Mutating an antibody Fv against a helix-turn-helix domain

The antibody covered a largely helical, acid-rich surface and an adjoining aspartate-rich loop on its target, a helix-turn-helix conjugative transposon-like domain-containing protein from Eubacteriales.

Target sequence: MQYNTEFYKLLRQAVYDDTALVRVLDKIMKLINSNSKDDDGEINEDLKSELITYSIELIRNKKIYKKFEI

Starting Fv: VH: QVQLVESGGGVVQPGRSLRLSCAASGFDIFLSPMHWVRQTTGKGLEWVAIITIREDEKYYADSVKGRLTISRDNSKNTLYLQMNSLRVEDTALYYCARGLFPRGGRGSYIAIWGQGTMVTVSS VL: DIQMTQSPSTLSASVGDRVTITCRASQSISNYLAWYQQKPGKAPNLLIYKASTLKSGVPSRFSGSGSGTEFTLTISSLQPDDFATYYCQQYYDIPTFGQGTRVEIK

Co-folded model of the target and the binder:
Amino acid sequence: MQYNTEFYKLLRQAVYDDTALVRVLDKIMKLINSNSKDDDGEINEDLKSELITYSIELIRNKKIYKKFEI
Amino acid sequence: QVQLVESGGGVVQPGRSLRLSCAASGFDIFLSPMHWVRQTTGKGLEWVAIITIREDEKYYADSVKGRLTISRDNSKNTLYLQMNSLRVEDTALYYCARGLFPRGGRGSYIAIWGQGTMVTVSS
Amino acid sequence: DIQMTQSPSTLSASVGDRVTITCRASQSISNYLAWYQQKPGKAPNLLIYKASTLKSGVPSRFSGSGSGTEFTLTISSLQPDDFATYYCQQYYDIPTFGQGTRVEIK
Repeated sequence: MQYNTEFYKLLRQAVYDDTALVRVLDKIMKLINSNSKDDDGEINEDLKSELITYSIELIRNKKIYKKFEI
Repeated sequence: QVQLVESGGGVVQPGRSLRLSCAASGFDIFLSPMHWVRQTTGKGLEWVAIITIREDEKYYADSVKGRLTISRDNSKNTLYLQMNSLRVEDTALYYCARGLFPRGGRGSYIAIWGQGTMVTVSS
Repeated sequence: DIQMTQSPSTLSASVGDRVTITCRASQSISNYLAWYQQKPGKAPNLLIYKASTLKSGVPSRFSGSGSGTEFTLTISSLQPDDFATYYCQQYYDIPTFGQGTRVEIK
């Protein structure tokens, strides 16, 4: 996953701003989807929902960098 | 594409140690609840341990507390089970497993199992 | 720990039979129940989660029902591929499995 200076600016805004949060989630959605697949390659919606929820928690608490090694 | 491959089983005497490994591919291990489950002909499937997607949350079956330790190395995408003070009753086929259940909970159902690695503890 | 009790332990059946396996929980687990199939020498495969939701790719002859403490796995018309051992597992809290039900050919 490749991220630039504008993305890191958006990450900082997403701590406080819901619009920025949604934009960050949109930019990492491919990563979330790829990690939500079960053994047949289909999206498991329960796991996807958990990853979205957890990603929001990490963004809001400024922990996304450590967990995703960004 | 999602795959789990266990290794590190073997035959050991009671009181000895083993470390089991589980190499994951097709997903990032730090983004899933991960389990060890063991199986014997006498007791069938027995859940052993979980490490959740949240930091430092690990849970164990009462039969293994204080002796077995679950851990992971995210840089190697690998799950571990450190097995100390082994007993004859720890003899089993040990499965690495990927859980698929809601956030923050220690409950999980399991969609993906490895092939298992055999641990035999005998005199 | 939440104990899971399966019945029967062994079931003999013929191709085409309707097969029913029951799982009882020692306390209410809502619908947090999964069913697994395991063939000799193979890892378990998930069939059903949330008590009644079939995993993708599982044949429609499999169904699950129940909530609370009593759960049922049903195979509407047994096929040769269905001779296996079946396990229930609760995931309301720390996972526990039933002792298994072996379905064998009559």

Heavy- and light-chain residues carry the prefixes H: and L:, target residues carry none, and numbering is sequential along each chain. At the outset, CDR-H1 lay against Asn35 and Lys67, CDR-H2 against Tyr54 and nearby glutamates, and CDR-L2 against Asp39, Asp40 and Asp46, with CDR-H3 also reaching the loop. All structures and outcomes here were computed from predicted interfaces, and none was measured. Each mutant was built on and compared with the current lead, initially the starting Fv.

1. Combining H:Phe30 to Glu, H:Ile53 to Asp and H:Arg103 to His sharply decreased predicted affinity. H:Phe30 had rested against Lys67 and H:Ile53 against Tyr54, while H:Arg103 had no stable partner. The mutant could not be placed reliably. Putting acids at hydrophobic contacts plausibly hurt, though no mutation was isolated.

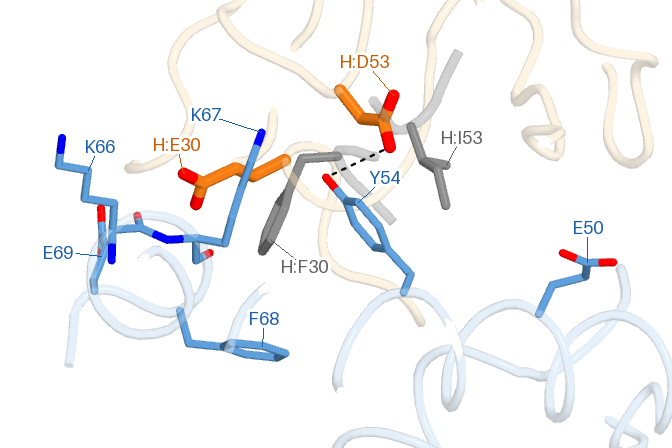
H:Ile53 to Asp and H:Phe30 to Glu near Tyr54, Lys67 and Phe68, with old side chains gray, new ones orange and target residues blue. Throughout, dashed lines are the polar contacts of just the one model drawn; the text counts only contacts that most of the models share.

2. H:Ile112 to Ala, in CDR-H3, left predicted affinity about the same and was not kept. Alanine only grazed Asp39, where isoleucine had packed. Elsewhere, H:Phe101 gained contact with Glu50, and H:Ile53 lost its backbone hydrogen bond to Tyr54.

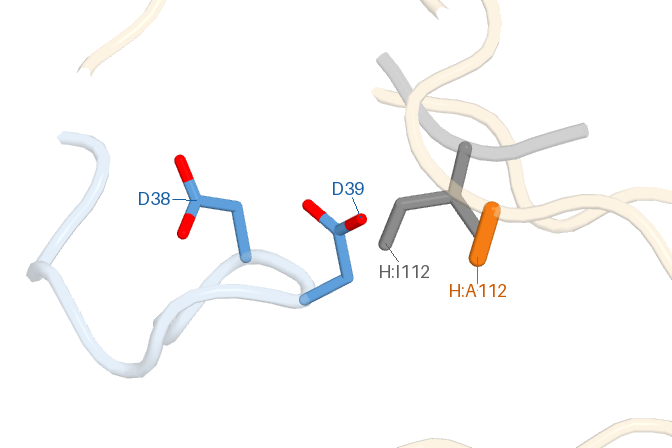
H:Ile112 to Ala beside Asp38 and Asp39.

3. H:Ile53 to Leu, H:Arg103 to Thr and H:Tyr109 to Asn together gave a far better predicted binder, which became the current lead. Leucine preserved the packing against Tyr54 and the backbone hydrogen bonds to Tyr54 and Lys67. H:Thr103 brushed Glu50, and position 109 gave up its hydrogen bond to Asn44. Meanwhile H:Leu31 moved from Leu51 and Phe68 onto the target's Leu31, and framework H:Asn74 gained a hydrogen bond to Glu69. The interface seems to have resettled, but no single mutation can be credited.

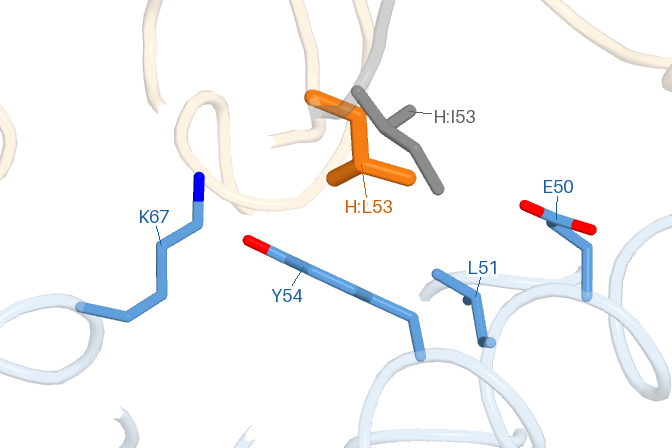
H:Ile53 to Leu among Glu50, Leu51, Tyr54 and Lys67.

4. The calculation strongly disfavored H:Leu31 to Gly. This CDR-H1 leucine had lain against the target's Leu31 and Asn35, and without it the docking became uncertain. Glycine removes a hydrophobic side chain and loosens the backbone, either of which could be responsible.

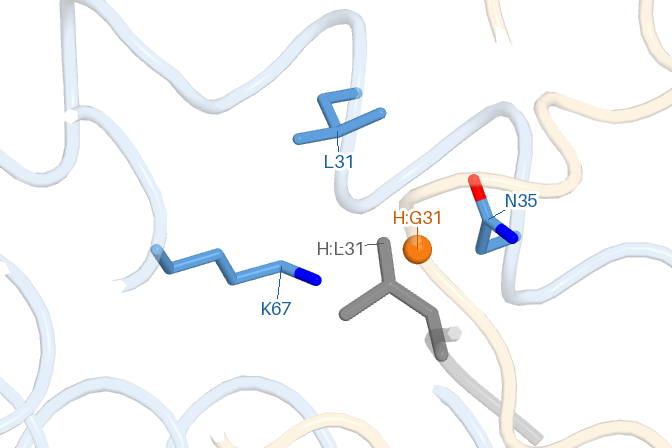
H:Leu31 to Gly near the target's Leu31, Asn35 and Lys67.

5. With H:Thr103 to Gly, predicted affinity increased, and the mutant became the current lead. Threonine had made only glancing contact with Glu50, and glycine made no lasting contact, so the interface does not explain the gain. Perhaps CDR-H3 benefited from extra backbone freedom.

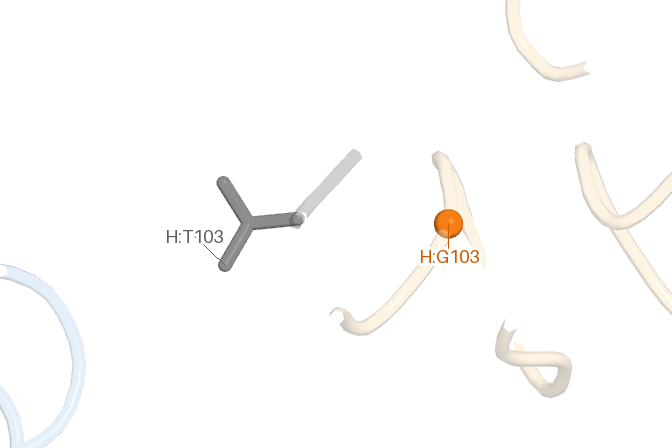
H:Thr103 to Gly, with the old binder laid onto the new pose and no target residue close enough to draw.

6. H:Leu53 to Gly was expected to hurt badly. The CDR-H2 leucine had leaned on Tyr54 while its backbone bonded to Tyr54 and Lys67, and the mutant had no dependable binding mode. Glycine can still form backbone bonds, so the side chain probably helped hold them in position.

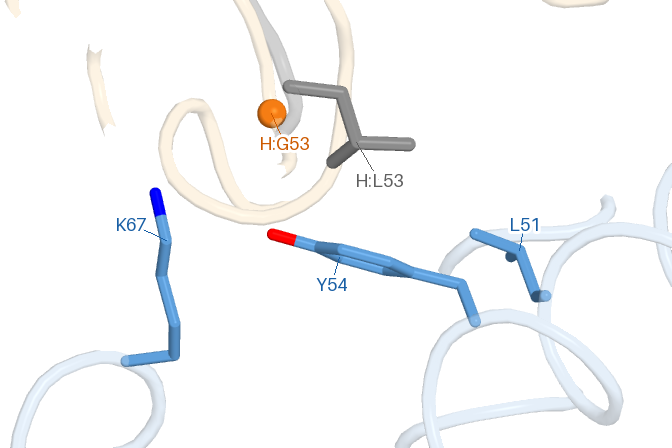
H:Leu53 to Gly beside Leu51, Tyr54 and Lys67.

7. H:Phe27 to Leu, H:Asp28 to Ser and H:Asp56 to Ser made a much poorer predicted binder. H:Phe27 had scarcely reached Asn35, but H:Asp28 had hydrogen-bonded to it, and H:Asp56 had formed a salt bridge with Lys67. No convincing complex emerged. The aspartates are the likelier losses, although the effects cannot be separated.

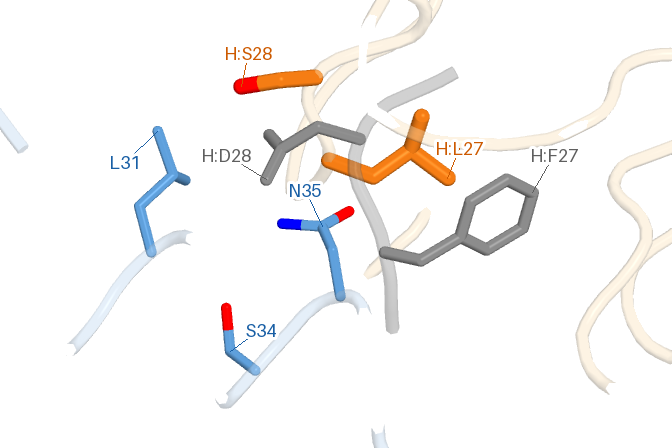
H:Asp28 to Ser and H:Phe27 to Leu near the target's Leu31, Ser34 and Asn35.

8. L:Ser56 to Met, in CDR-L2, greatly decreased predicted affinity. Serine had hydrogen-bonded to Asp40, which methionine hardly contacted. A small hydroxyl presumably suits this carboxylate better than a long nonpolar side chain.

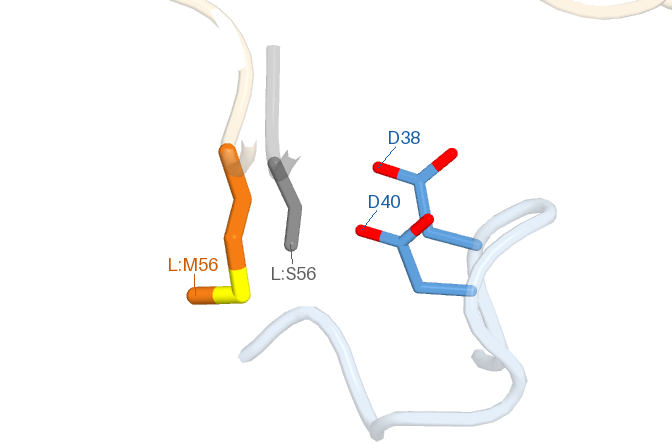
L:Ser56 to Met beside Asp38 and Asp40.

9. H:Ile112 to Ala, now on the newer lead, was again about neutral in the calculation and was set aside. Contact with Asp39 dwindled as before, suggesting that this pairing of aliphatic and charged side chains contributed little.

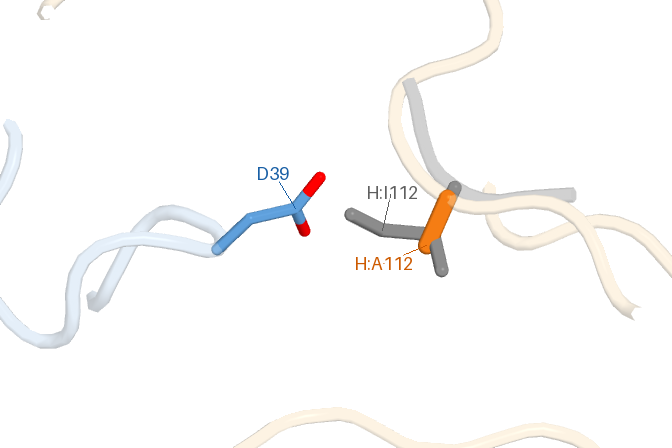
H:Ile112 to Ala next to Asp39.

10. The combination of H:Phe30 to Ile, H:Leu100 to Asn and H:Phe101 to Arg was strongly disfavored by the calculation. H:Phe30 had lain across Lys67 and Phe68, H:Leu100 against Leu47, and H:Phe101 against Asp46 and Leu47. The mutant's position was unresolved. Making both CDR-H3 partners of Leu47 polar may have contributed, as may losing the ring at position 30.

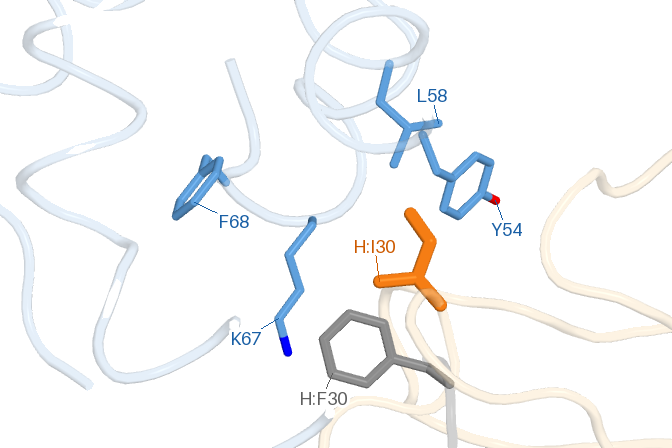
H:Phe30 to Ile among Tyr54, Leu58, Lys67 and Phe68.

11. Predicted affinity fell steeply with H:Leu53 to Phe. The ring still met Tyr54 and the backbone bond to Lys67 survived, but the one to Tyr54 was lost. Taken with the glycine mutant, this suggests a site sized for a medium aliphatic side chain.

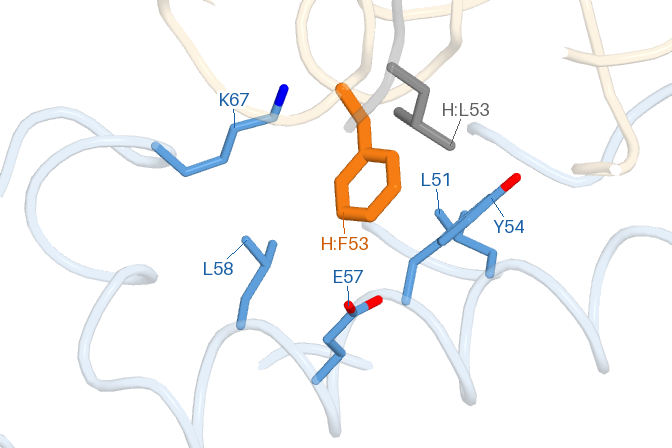
H:Leu53 to Phe with Leu51, Tyr54, Glu57, Leu58 and Lys67.

12. H:Phe101 to Leu was favored by the calculation and became the current lead. Leucine stayed against Asp46 but exchanged Leu47 for Glu50. Framework L:Tyr49 also gained packing and a hydrogen bond with Asp46, so the smaller side chain may have let the light chain approach more closely.

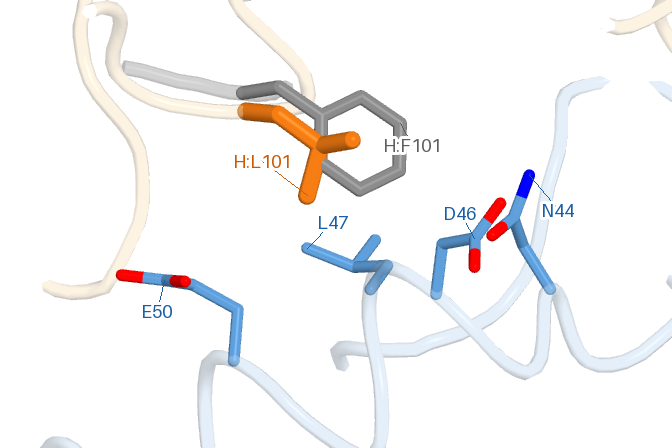
H:Phe101 to Leu among Asn44, Asp46, Leu47 and Glu50.

13. H:Leu101 to Tyr produced a far poorer predicted binder. Tyrosine left Asp46 and Glu50 to lie against Asn44 and hydrogen-bond to Asp38, while L:Tyr49 lost its packing against Asp46. The new bond evidently did not compensate, and both aromatics tried here fared worse than leucine.

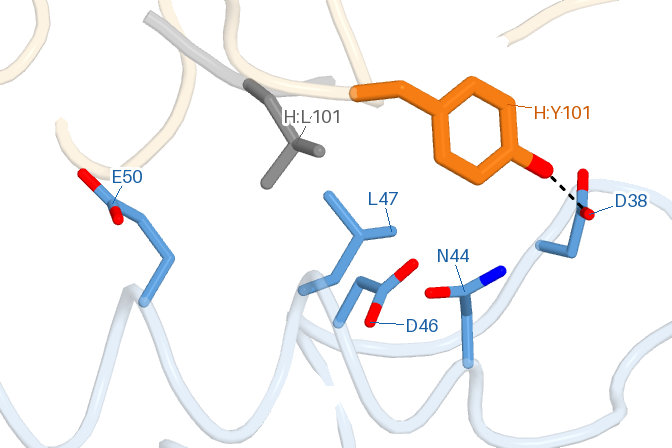
H:Leu101 to Tyr with Asp38, Asn44, Asp46, Leu47 and Glu50.

14. H:Phe30 to Tyr decreased predicted affinity. Tyrosine retained the backbone bond to Lys67 and the contacts with Lys67 and Phe68, but H:Asn74 lost its hydrogen bond to Glu69. The added hydroxyl may have disturbed the local fit.

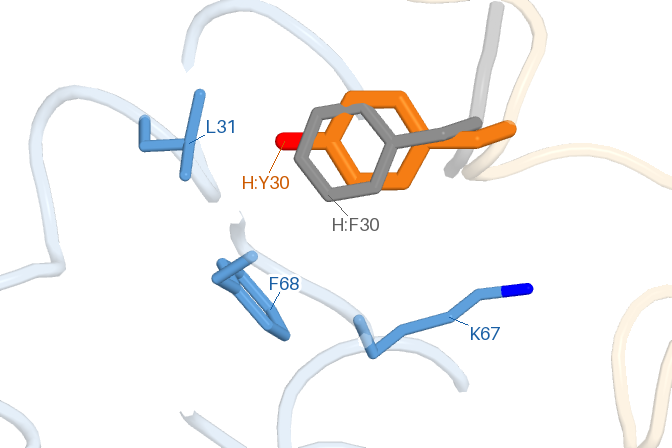
H:Phe30 to Tyr near the target's Leu31, Lys67 and Phe68.

15. Together, H:Leu100 to Ile, H:Ala111 to Lys and L:Tyr49 to Thr were expected to hurt considerably. Isoleucine stayed against Leu47, and lysine formed a new salt bridge with Asp38. Threonine, however, kept none of the tyrosine's contacts with Asn44 and Asp46. H:Leu101 also slipped off Glu50, and L:Ser56 lost its bond to Asp40. Removing the tyrosine is a plausible cause, though it was never tested alone.

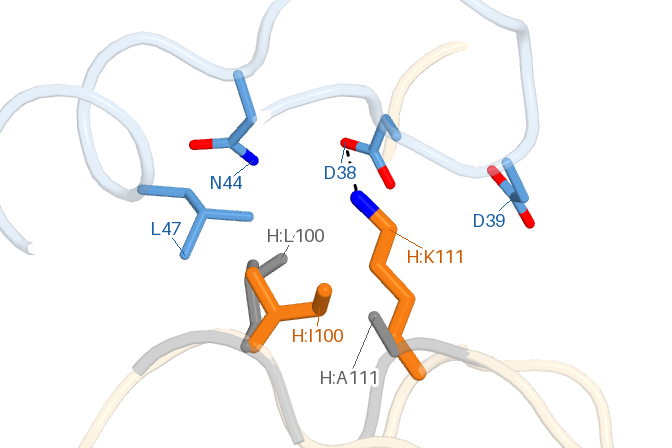
H:Leu100 to Ile and H:Ala111 to Lys near Asp38, Asp39, Asn44 and Leu47.

16. H:Arg54 to Ser caused a large drop in predicted affinity. The CDR-H2 arginine had formed salt bridges with Glu50 and Glu57 while lying along Tyr54. Serine, short and uncharged, only skimmed Tyr54, and L:Tyr49 lost its packing against Asp46. This patch appears to need both reach and positive charge.

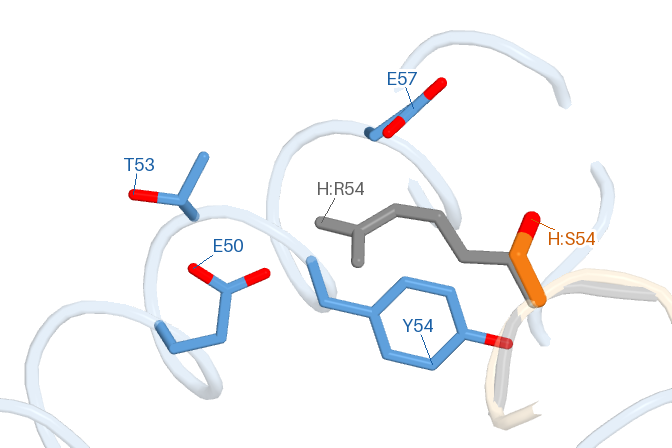
H:Arg54 to Ser with Glu50, Thr53, Tyr54 and Glu57.

17. H:Asp28 to Ala, H:Pro102 to Arg and L:Ser56 to Asp gave a much poorer predicted binder. The original residues had engaged Asn35, Glu50 and Asp40, respectively, and the mutant could not be docked with confidence. Lost hydrogen bonding, a more flexible CDR-H3 and repulsion from Asp40 could each have contributed.

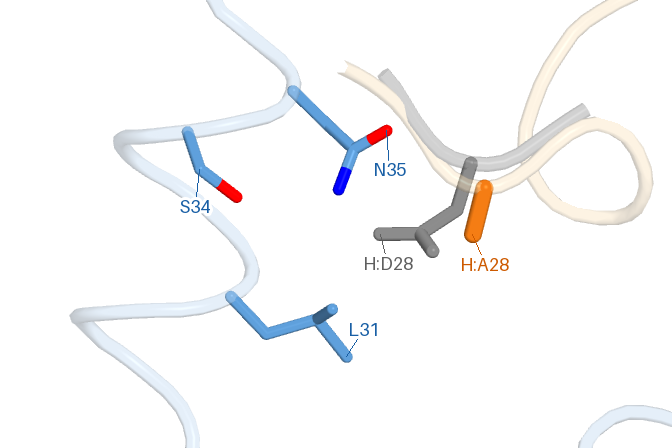
H:Asp28 to Ala near the target's Leu31, Ser34 and Asn35, with the mutant laid onto the earlier design's pose.

The best design was mutant 12, carrying H:Ile53 to Leu, H:Phe101 to Leu, H:Arg103 to Gly and H:Tyr109 to Asn. It was a far better predicted binder than the starting Fv, with a confidently modelled interface.

Final Fv: VH: QVQLVESGGGVVQPGRSLRLSCAASGFDIFLSPMHWVRQTTGKGLEWVAIITLREDEKYYADSVKGRLTISRDNSKNTLYLQMNSLRVEDTALYYCARGLLPGGGRGSNIAIWGQGTMVTVSS VL: DIQMTQSPSTLSASVGDRVTITCRASQSISNYLAWYQQKPGKAPNLLIYKASTLKSGVPSRFSGSGSGTEFTLTISSLQPDDFATYYCQQYYDIPTFGQGTRVEIK

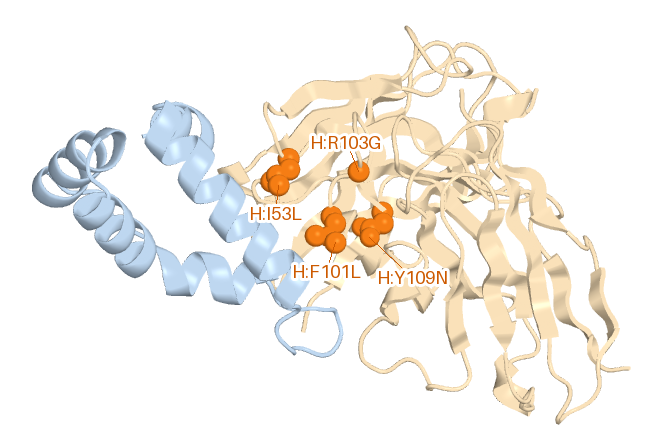
The final complex, with the target pale blue, the binder pale orange and side chains that differ from the start as orange spheres.

Against this target, the predictions favor well-fitted hydrophobic side chains alongside polar partners for its acids. Single mutations support H:Leu31 against the target's Leu31 and Asn35, H:Leu53 against Tyr54, H:Leu101 against Asp46 and Glu50, and H:Phe30 across Lys67 and Phe68. They also support a long cation, H:Arg54, between Glu50 and Glu57, and a small hydrogen-bond donor, L:Ser56, at Asp40. Glycine was preferred to threonine at H:103, while H:112 tolerated alanine. H:Asp28, H:Asp56, H:Leu100, H:Pro102 and L:Tyr49 look worth keeping, though they were changed only in combinations.

The calculations argue against glycine at H:31 or H:53, aromatics at H:53 or H:101, tyrosine at H:30, serine at H:54 and methionine at L:56. New polar contacts with Asp38 did not rescue mutants that gave up established ones around Asp46 and Glu50.